Client: The site on my target features a tryptophan in a loop, right beside a cysteine. What does a binder need to sit there? The protein is a thiol:disulfide interchange protein-like protein from Afipia, possibly just one domain of it.

The target sequence is: MLRLGFARAAVIARGVKIGPISSIEGYGAALRTSSTISRFALVEIGADWCEFCQIITERILPNPEVAELLAQMALIRIDVTSMSESNKKLLTSLAVDGPPTVFVSDTHTGREYPKTRSVGSFDAESLITRLQHFAR

The starting minibinder, 89 residues long, is: MSKKEKKKIVKNVVAFAKEMIYNRMIFRVLLKGGKVSEETIKEFKEIYEEFIEQAKEIFKDFPEMFEEVKKKLKKEFKKLLKKLKKRLR

This is the structural model for those sequences.
Amino acid sequence: MLRLGFARAAVIARGVKIGPISSIEGYGAALRTSSTISRFALVEIGADWCEFCQIITERILPNPEVAELLAQMALIRIDVTSMSESNKKLLTSLAVDGPPTVFVSDTHTGREYPKTRSVGSFDAESLITRLQHFAR
Amino acid sequence: MSKKEKKKIVKNVVAFAKEMIYNRMIFRVLLKGGKVSEETIKEFKEIYEEFIEQAKEIFKDFPEMFEEVKKKLKKEFKKLLKKLKKRLR
Repeated sequence: MLRLGFARAAVIARGVKIGPISSIEGYGAALRTSSTISRFALVEIGADWCEFCQIITERILPNPEVAELLAQMALIRIDVTSMSESNKKLLTSLAVDGPPTVFVSDTHTGREYPKTRSVGSFDAESLITRLQHFAR
Repeated sequence: MSKKEKKKIVKNVVAFAKEMIYNRMIFRVLLKGGKVSEETIKEFKEIYEEFIEQAKEIFKDFPEMFEEVKKKLKKEFKKLLKKLKKRLR
């Protein structure tokens, strides 16, 4: 793999996807990795048994306008398909009451940005409106 | 608002509420290790009532739309409640 080809692929790849994460320690590491790329991460809580979570992954996040905004952010995925004890601790610390849940986190501090949390189904337009404040 | 627009809004609200009730129920069952108890049934009823109250507020100026949403959600609630009660035994 050529160094120039790798660097160009990283620029073209539209953001960095990290996960799935299932522990407080894993979440902290994901924020640290994300901070080398962007100040902001979109955190997504999903599960295989959650139908709208699959729509988010397959149709909403790939929407061209959404993808353009996410190219300037990290994407951290937390998976709750089979709830472990470490998942429970993480989800409690994030005040999550089920998938789908998304919010924007500061990758340096781990703080959730106010008014960025969405719980339940949404569409590409609502996500674009929420994210455009975090992109240039 | 046209009759067609009202029908579409009712359909979307019912679909949204159904998905959220289902996801919150599954999530709470998983938090309890997959166990279904009488407390699980109580929590499910409370979740359902919360969504009914939200629909009532959303459609406070449109009682016909609220009644249609309530009727459809009650049907879905009864189906899920029956399934959940089978796991109690």

Consultant: That tryptophan is the target's Trp49, and the binder lays its first helix against it. All the structures and binding effects here come from computer prediction, with no laboratory measurement behind them. Each variant is compared with the incumbent, the best design up to that point.

Client: What does F27M do, in the binder's first helix?

Consultant: Predicted affinity decreases. The binder's Phe27 lies against the target's Met83, Leu91, Val96, Asp97 and Gly98, a largely nonpolar patch. Methionine is also greasy, but flexible and without a flat face. The variant has no reliable placement on the target, so its contacts are unknown.

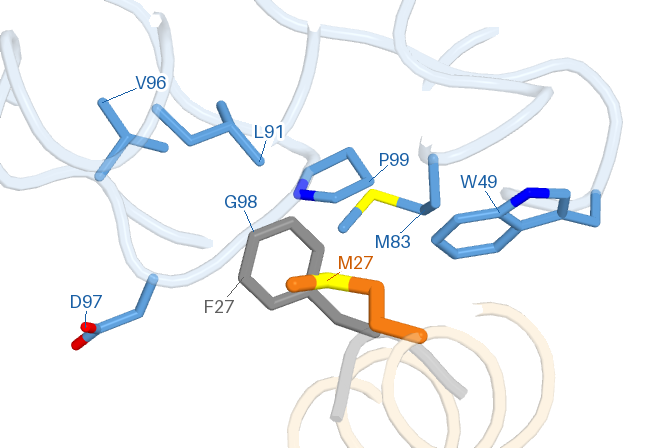
F27M near the target's Met83, Leu91 and Val96, with the old side chain gray, the new one orange and target residues blue. Throughout, dashed lines are the polar contacts of just the one model drawn; a bond that most other predictions lack is treated as absent in the text.

Client: And F27E?

Consultant: This also decreases predicted affinity, and leaves the binding position uncertain. Glutamate would bring a negative charge among nonpolar side chains and close to the target's Asp97, plausibly a mismatch on both counts.

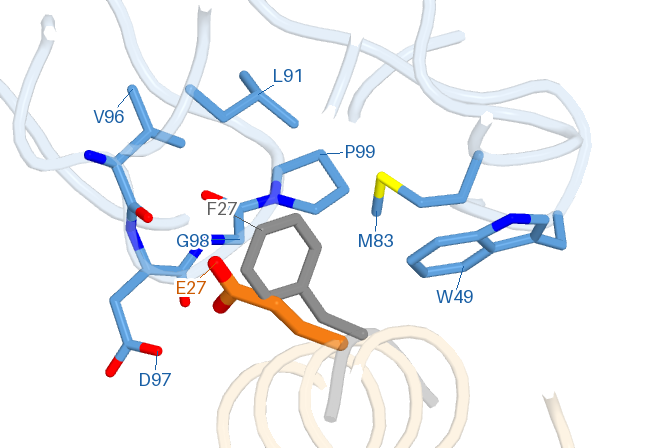
F27E laid onto the earlier design's pose, with the target's Met83, Leu91 and Asp97.

Client: What about N23G, one turn back?

Consultant: A decrease in predicted affinity follows. The binder's Asn23 rests on the target's Trp49 and hydrogen-bonds to the backbone of Pro99. Glycine has no side chain for either job and tends to loosen helices, which may be why no dependable complex emerges.

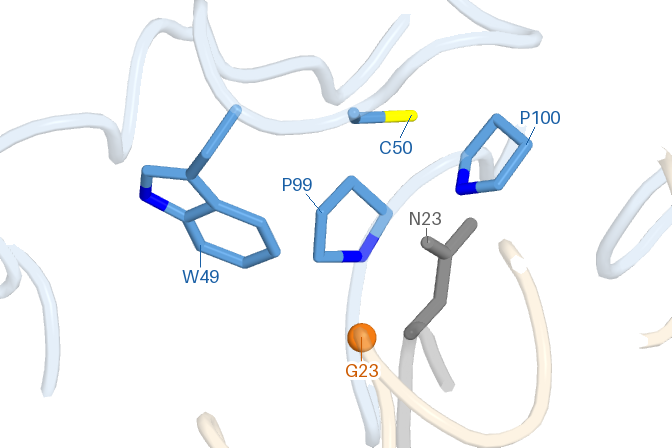
N23G beside the target's Trp49, Cys50, Pro99 and Pro100.

Client: How does F27W fare?

Consultant: Predicted affinity decreases, with no trustworthy pose. Tryptophan keeps an aromatic face, but its double ring may be too broad for the space between the target's Met83 and Gly98.

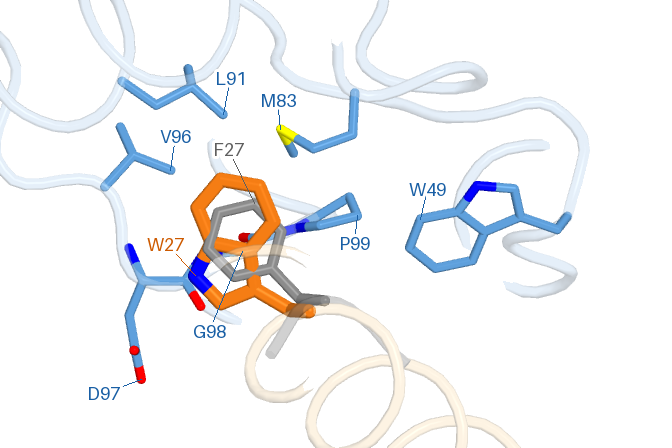
F27W among the target's Met83, Leu91, Val96 and Gly98.

Client: What comes of L31M, further along that helix?

Consultant: Predicted affinity increases, and this variant becomes the incumbent. Like the leucine, the binder's Met31 touches the target's Met83 and Lys88, with a backbone hydrogen bond to Lys88. An unbranched chain might settle there more easily, but the unchanged contacts don't explain the gain.

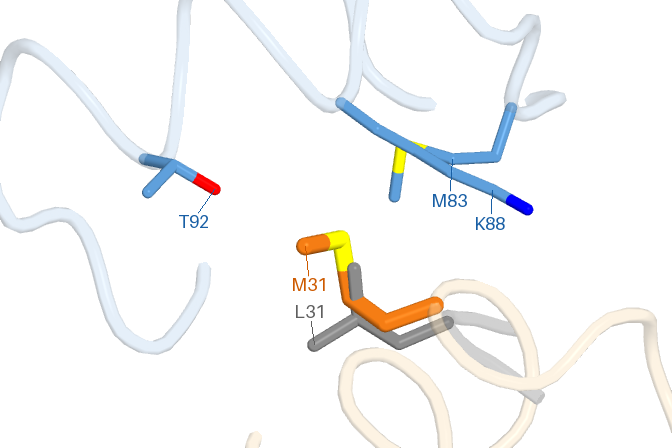
L31M with the target's Met83, Lys88 and Thr92.

Client: And A15Y, earlier in the helix?

Consultant: Predicted affinity stays about level, so the swap isn't kept. The binder's Ala15 only grazes the target's Phe52, while tyrosine reaches Glu51 and forms a hydrogen bond. A bond at the rim may do little more than replace one with water.

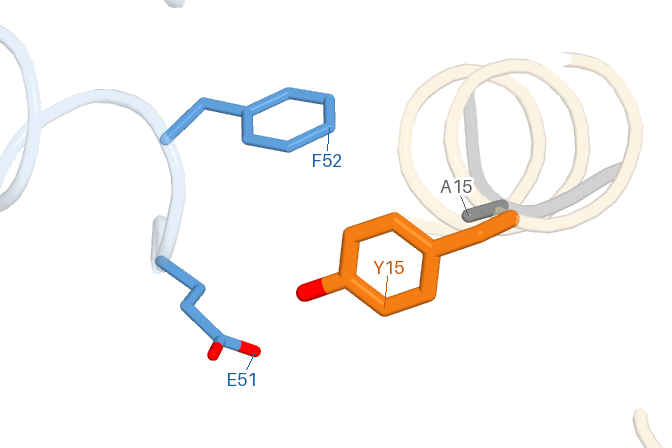
A15Y next to the target's Glu51 and Phe52.

Client: What happens with L30F?

Consultant: It decreases predicted affinity sharply. The binder's Leu30 nestles against the target's Trp49 and Met83. A rigid, larger ring may crowd those neighbours, though the new complex is too uncertain to show it.

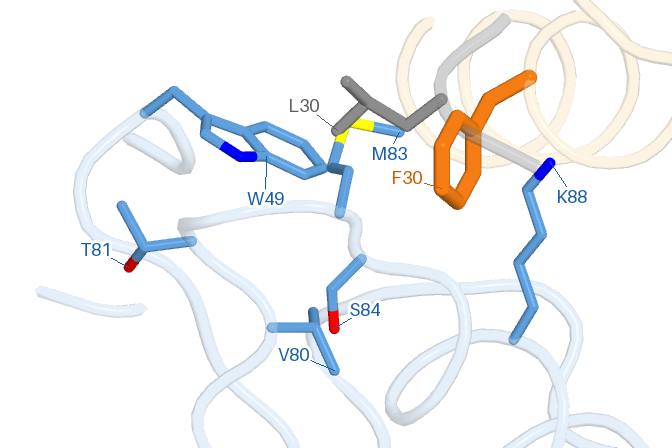
L30F near the target's Trp49, Thr81 and Met83.

Client: Suppose R24A and F27I go in together?

Consultant: The pair brings a large decrease in predicted affinity, and no credible pose. In the incumbent, the binder's Arg24 just brushes the target's Asp97, and Phe27 covers its usual patch plus Pro99. The variant gives up both a positive charge and a ring, and I can't divide the blame from this result.

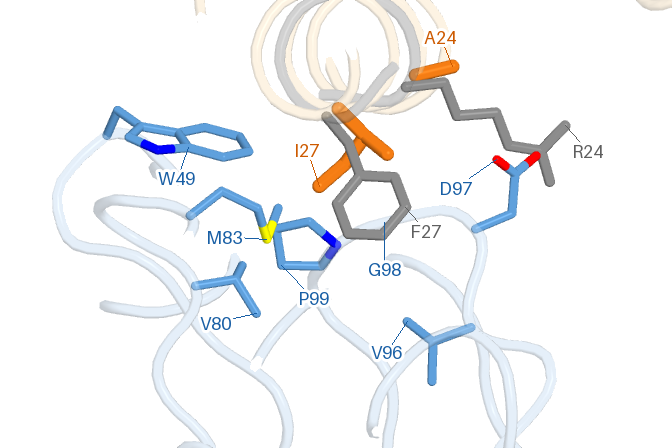
R24A and F27I laid onto the earlier design's pose, with the target's Met83, Val96, Asp97 and Pro99.

Client: How about reversing a charge with E19R?

Consultant: Predicted affinity decreases. The binder's Glu19 sits near the target's like-charged Glu51, yet it also packs against Glu51 and Phe52 and hydrogen-bonds to their backbone. Arginine cannot accept hydrogen bonds as glutamate does, which may outweigh any charge benefit. Its own placement is unresolved.

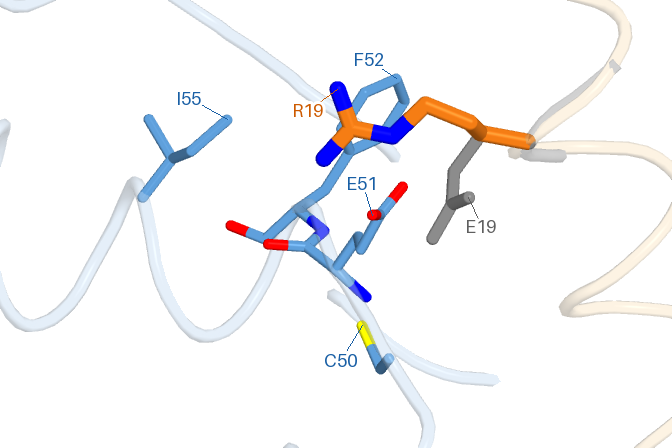
E19R laid onto the earlier design's pose, beside the target's Glu51 and Phe52.

Client: What is the result for F27L?

Consultant: There is a steep decrease in predicted affinity, with no settled binding position. Leucine is nonpolar and comfortable in a helix, but probably too small to span the target's patch from Met83 to Pro99 as the ring does.

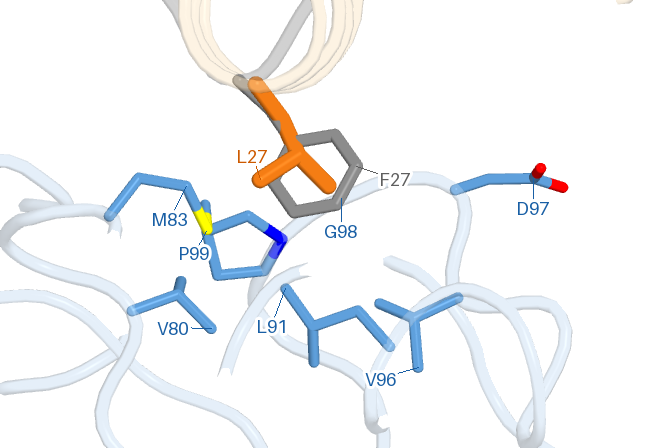
F27L facing the target's Met83, Leu91, Val96 and Pro99.

Client: And R24D?

Consultant: Predicted affinity decreases greatly, and the pose is unreliable. The binder's Arg24 makes only light contact with the target's Asp97, but charges act at a distance. Aspartate would turn attraction into repulsion, and it is also a poorer helix former.

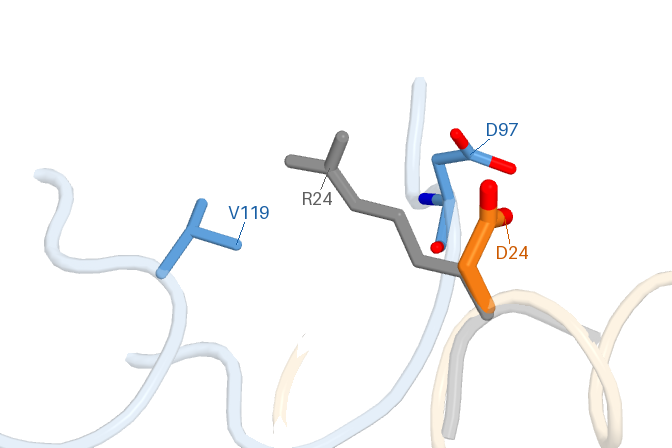
R24D laid onto the earlier design's pose, near the target's Asp97 and Val119.

Client: What do F16Y and N23Y do in combination?

Consultant: Together they increase predicted affinity, and both enter the incumbent. The binder's Asn23 touched the target's Trp49 and bonded to the Pro99 backbone. Tyr23 instead lies against Trp49, Cys50, Phe52 and Pro100, and hydrogen-bonds to the backbone of Glu51 and Phe52. That suits a nonpolar ring with a polar tip.

Where the binder's Phe16 rested on the target's Phe52 and Gly120, Tyr16 only skims Val119, Gly120 and Ser121. The binder's Met20 also trades Val119 for Pro100, and Met31 loses its backbone bond to Lys88. Tyr23 looks the likelier contributor, but this variant doesn't separate the swaps.

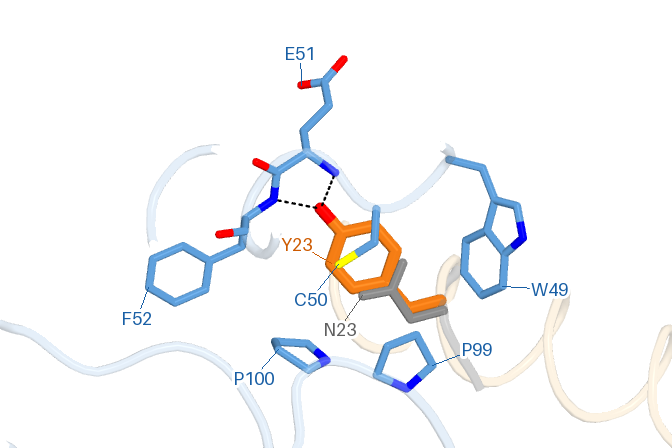
N23Y with the target's Trp49, Cys50, Glu51, Phe52 and Pro100.

Client: How does F27M behave on this incumbent?

Consultant: Here the decrease in predicted affinity is large, again without a dependable pose. The binder's Phe27 now reaches the target's Val80 as well as the rest of its patch. Tyr23 apparently cannot compensate for losing that ring.

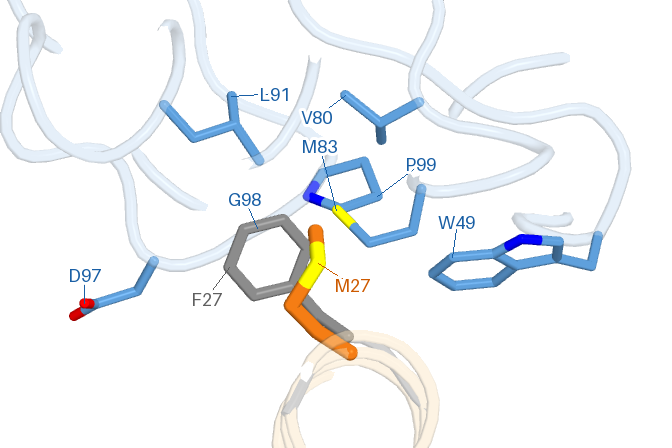
F27M among the target's Val80, Met83, Leu91 and Pro99.

Client: What about E19N?

Consultant: Predicted affinity decreases markedly, and the variant can't be placed with confidence. By now the binder's Glu19 simply leans on the target's Phe52, so lost backbone bonds can't be the reason. Asparagine is shorter and less suited to a helix, but arginine also fared poorly, and the contacts don't fully explain the preference for glutamate.

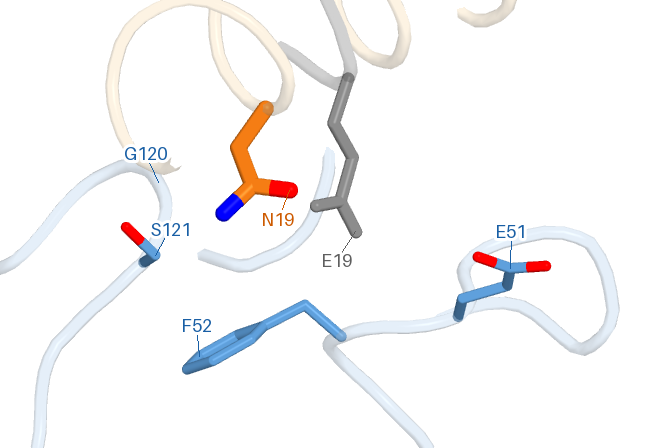
E19N near the target's Glu51, Phe52 and Gly120.

Client: And F27L, with the two tyrosines present?

Consultant: Once more, predicted affinity decreases heavily and the complex is in doubt. The binder's phenyl ring contacts the target's Val80, Met83, Leu91 and the loop from Val96 to Pro99. Leucine presumably leaves part of that surface uncovered.

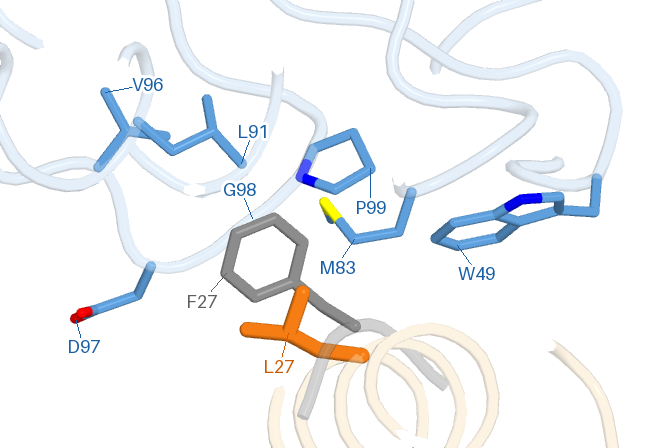
F27L with the target's Met83, Leu91, Val96 and Gly98.

Client: What does F27I do by itself?

Consultant: It causes a large decrease in predicted affinity, with no convincing pose. Isoleucine branches close to the backbone and lacks the ring's reach toward the target's Leu91 and Val96. This swap could therefore have been enough to sink the earlier pair, and the effect of R24A alone remains unknown.

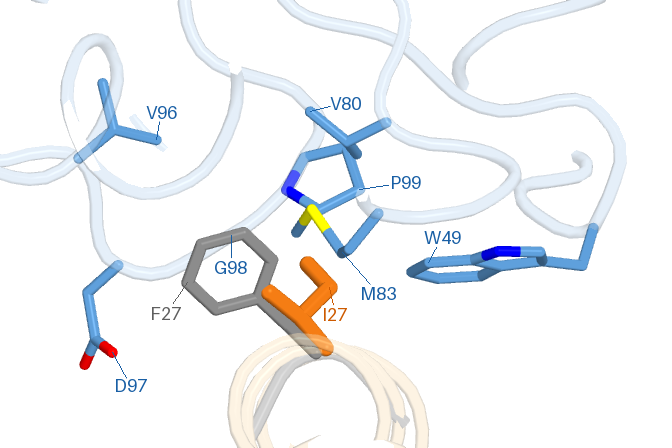
F27I laid onto the earlier design's pose, with the target's Val80, Met83 and Val96.

Client: What about R87F, in the binder's third helix?

Consultant: Predicted affinity increases, and the swap is carried forward. Neither arginine nor phenylalanine keeps any consistent contact with the target. An effect on the binder's own packing is conceivable, but the interface offers no explanation.

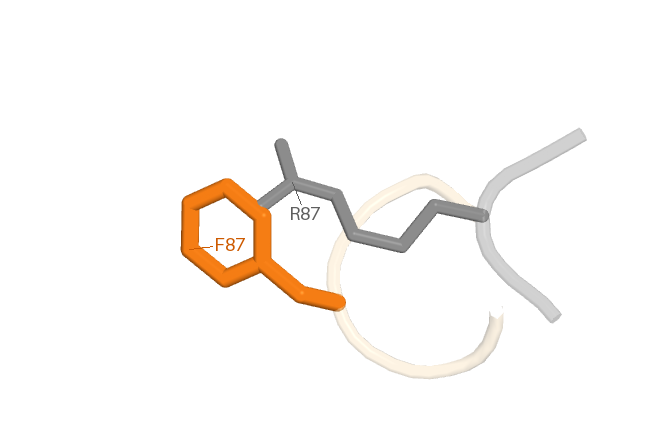
R87F with the old binder laid onto the new pose and no target residue close enough to draw.

Client: And Y22K, back in the first helix?

Consultant: An increase in predicted affinity puts it into the incumbent. The binder's position 22 has no lasting target contact before or after. Lysine suits helices and water, which might help, though the contacts give no reason for the gain.

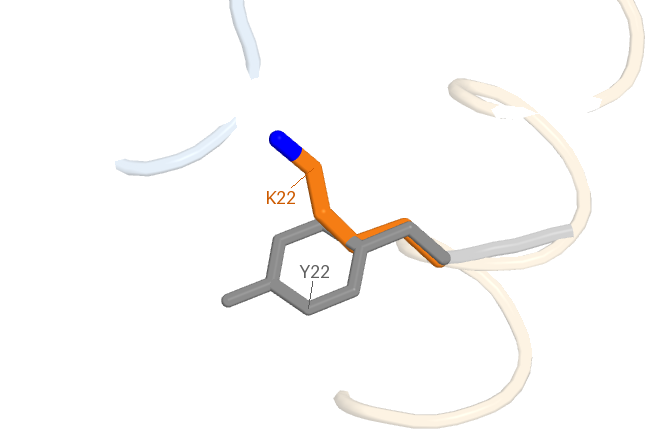
Y22K, with no target residue near enough to be drawn.

Client: What does Y23F do?

Consultant: It decreases predicted affinity substantially, so tyrosine stays. The binder's Phe23 still meets the target's Trp49, Cys50 and Phe52, but loses the Pro100 contact and the hydrogen bonds to the Glu51 and Phe52 backbone. Only the hydroxyl differs, so it appears to anchor the ring to this loop.

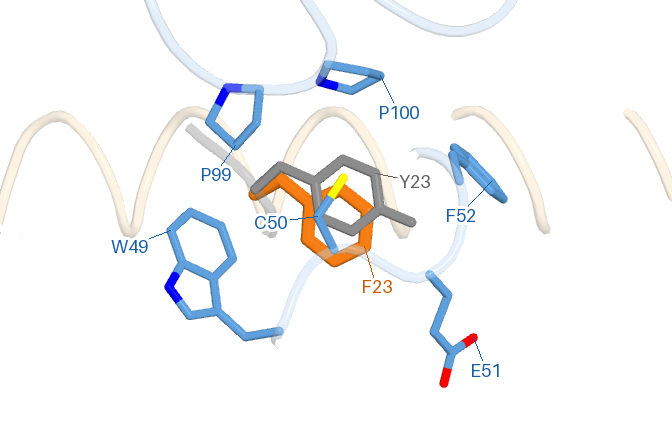
Y23F beside the target's Trp49, Glu51, Phe52 and Pro100.

Client: Which design is best overall?

Consultant: The one carrying L31M, F16Y, N23Y, R87F and Y22K. Its predicted affinity is far above the starting design's, and its interface is modelled with confidence.

Its sequence is: MSKKEKKKIVKNVVAYAKEMIKYRMIFRVLMKGGKVSEETIKEFKEIYEEFIEQAKEIFKDFPEMFEEVKKKLKKEFKKLLKKLKKFLR

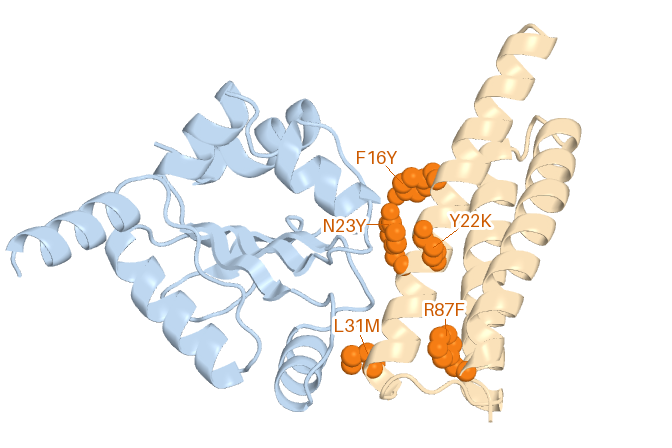
The whole final complex, with the target pale blue, the binder pale orange and side chains that differ from the start as orange spheres.

Client: So what does this target want from a binder?

Consultant: The predictions favor a helix presenting two particular rings. Phenylalanine at binder position 27 covers the target's patch around Met83, Leu91 and Val96. Tyrosine at 23 lies against Trp49 and hydrogen-bonds to the Glu51 and Phe52 backbone.

Around them, the predictions favor the binder's Leu30 against Trp49 and Met83, Met31 against Met83 and Lys88, and Glu19 beside Phe52. The binder's Arg24 and Arg28 form salt bridges with Asp97, while its Tyr16, Met20 and Ile26 add packing, although Arg28 and those three were never varied alone. Lys22 and Phe87 are favored without touching the target.

They disfavor every replacement tried at binder position 27, whether aliphatic, charged or a larger ring. They also argue against glycine or phenylalanine at 23, aspartate at 24, phenylalanine at 30, and arginine or asparagine at 19.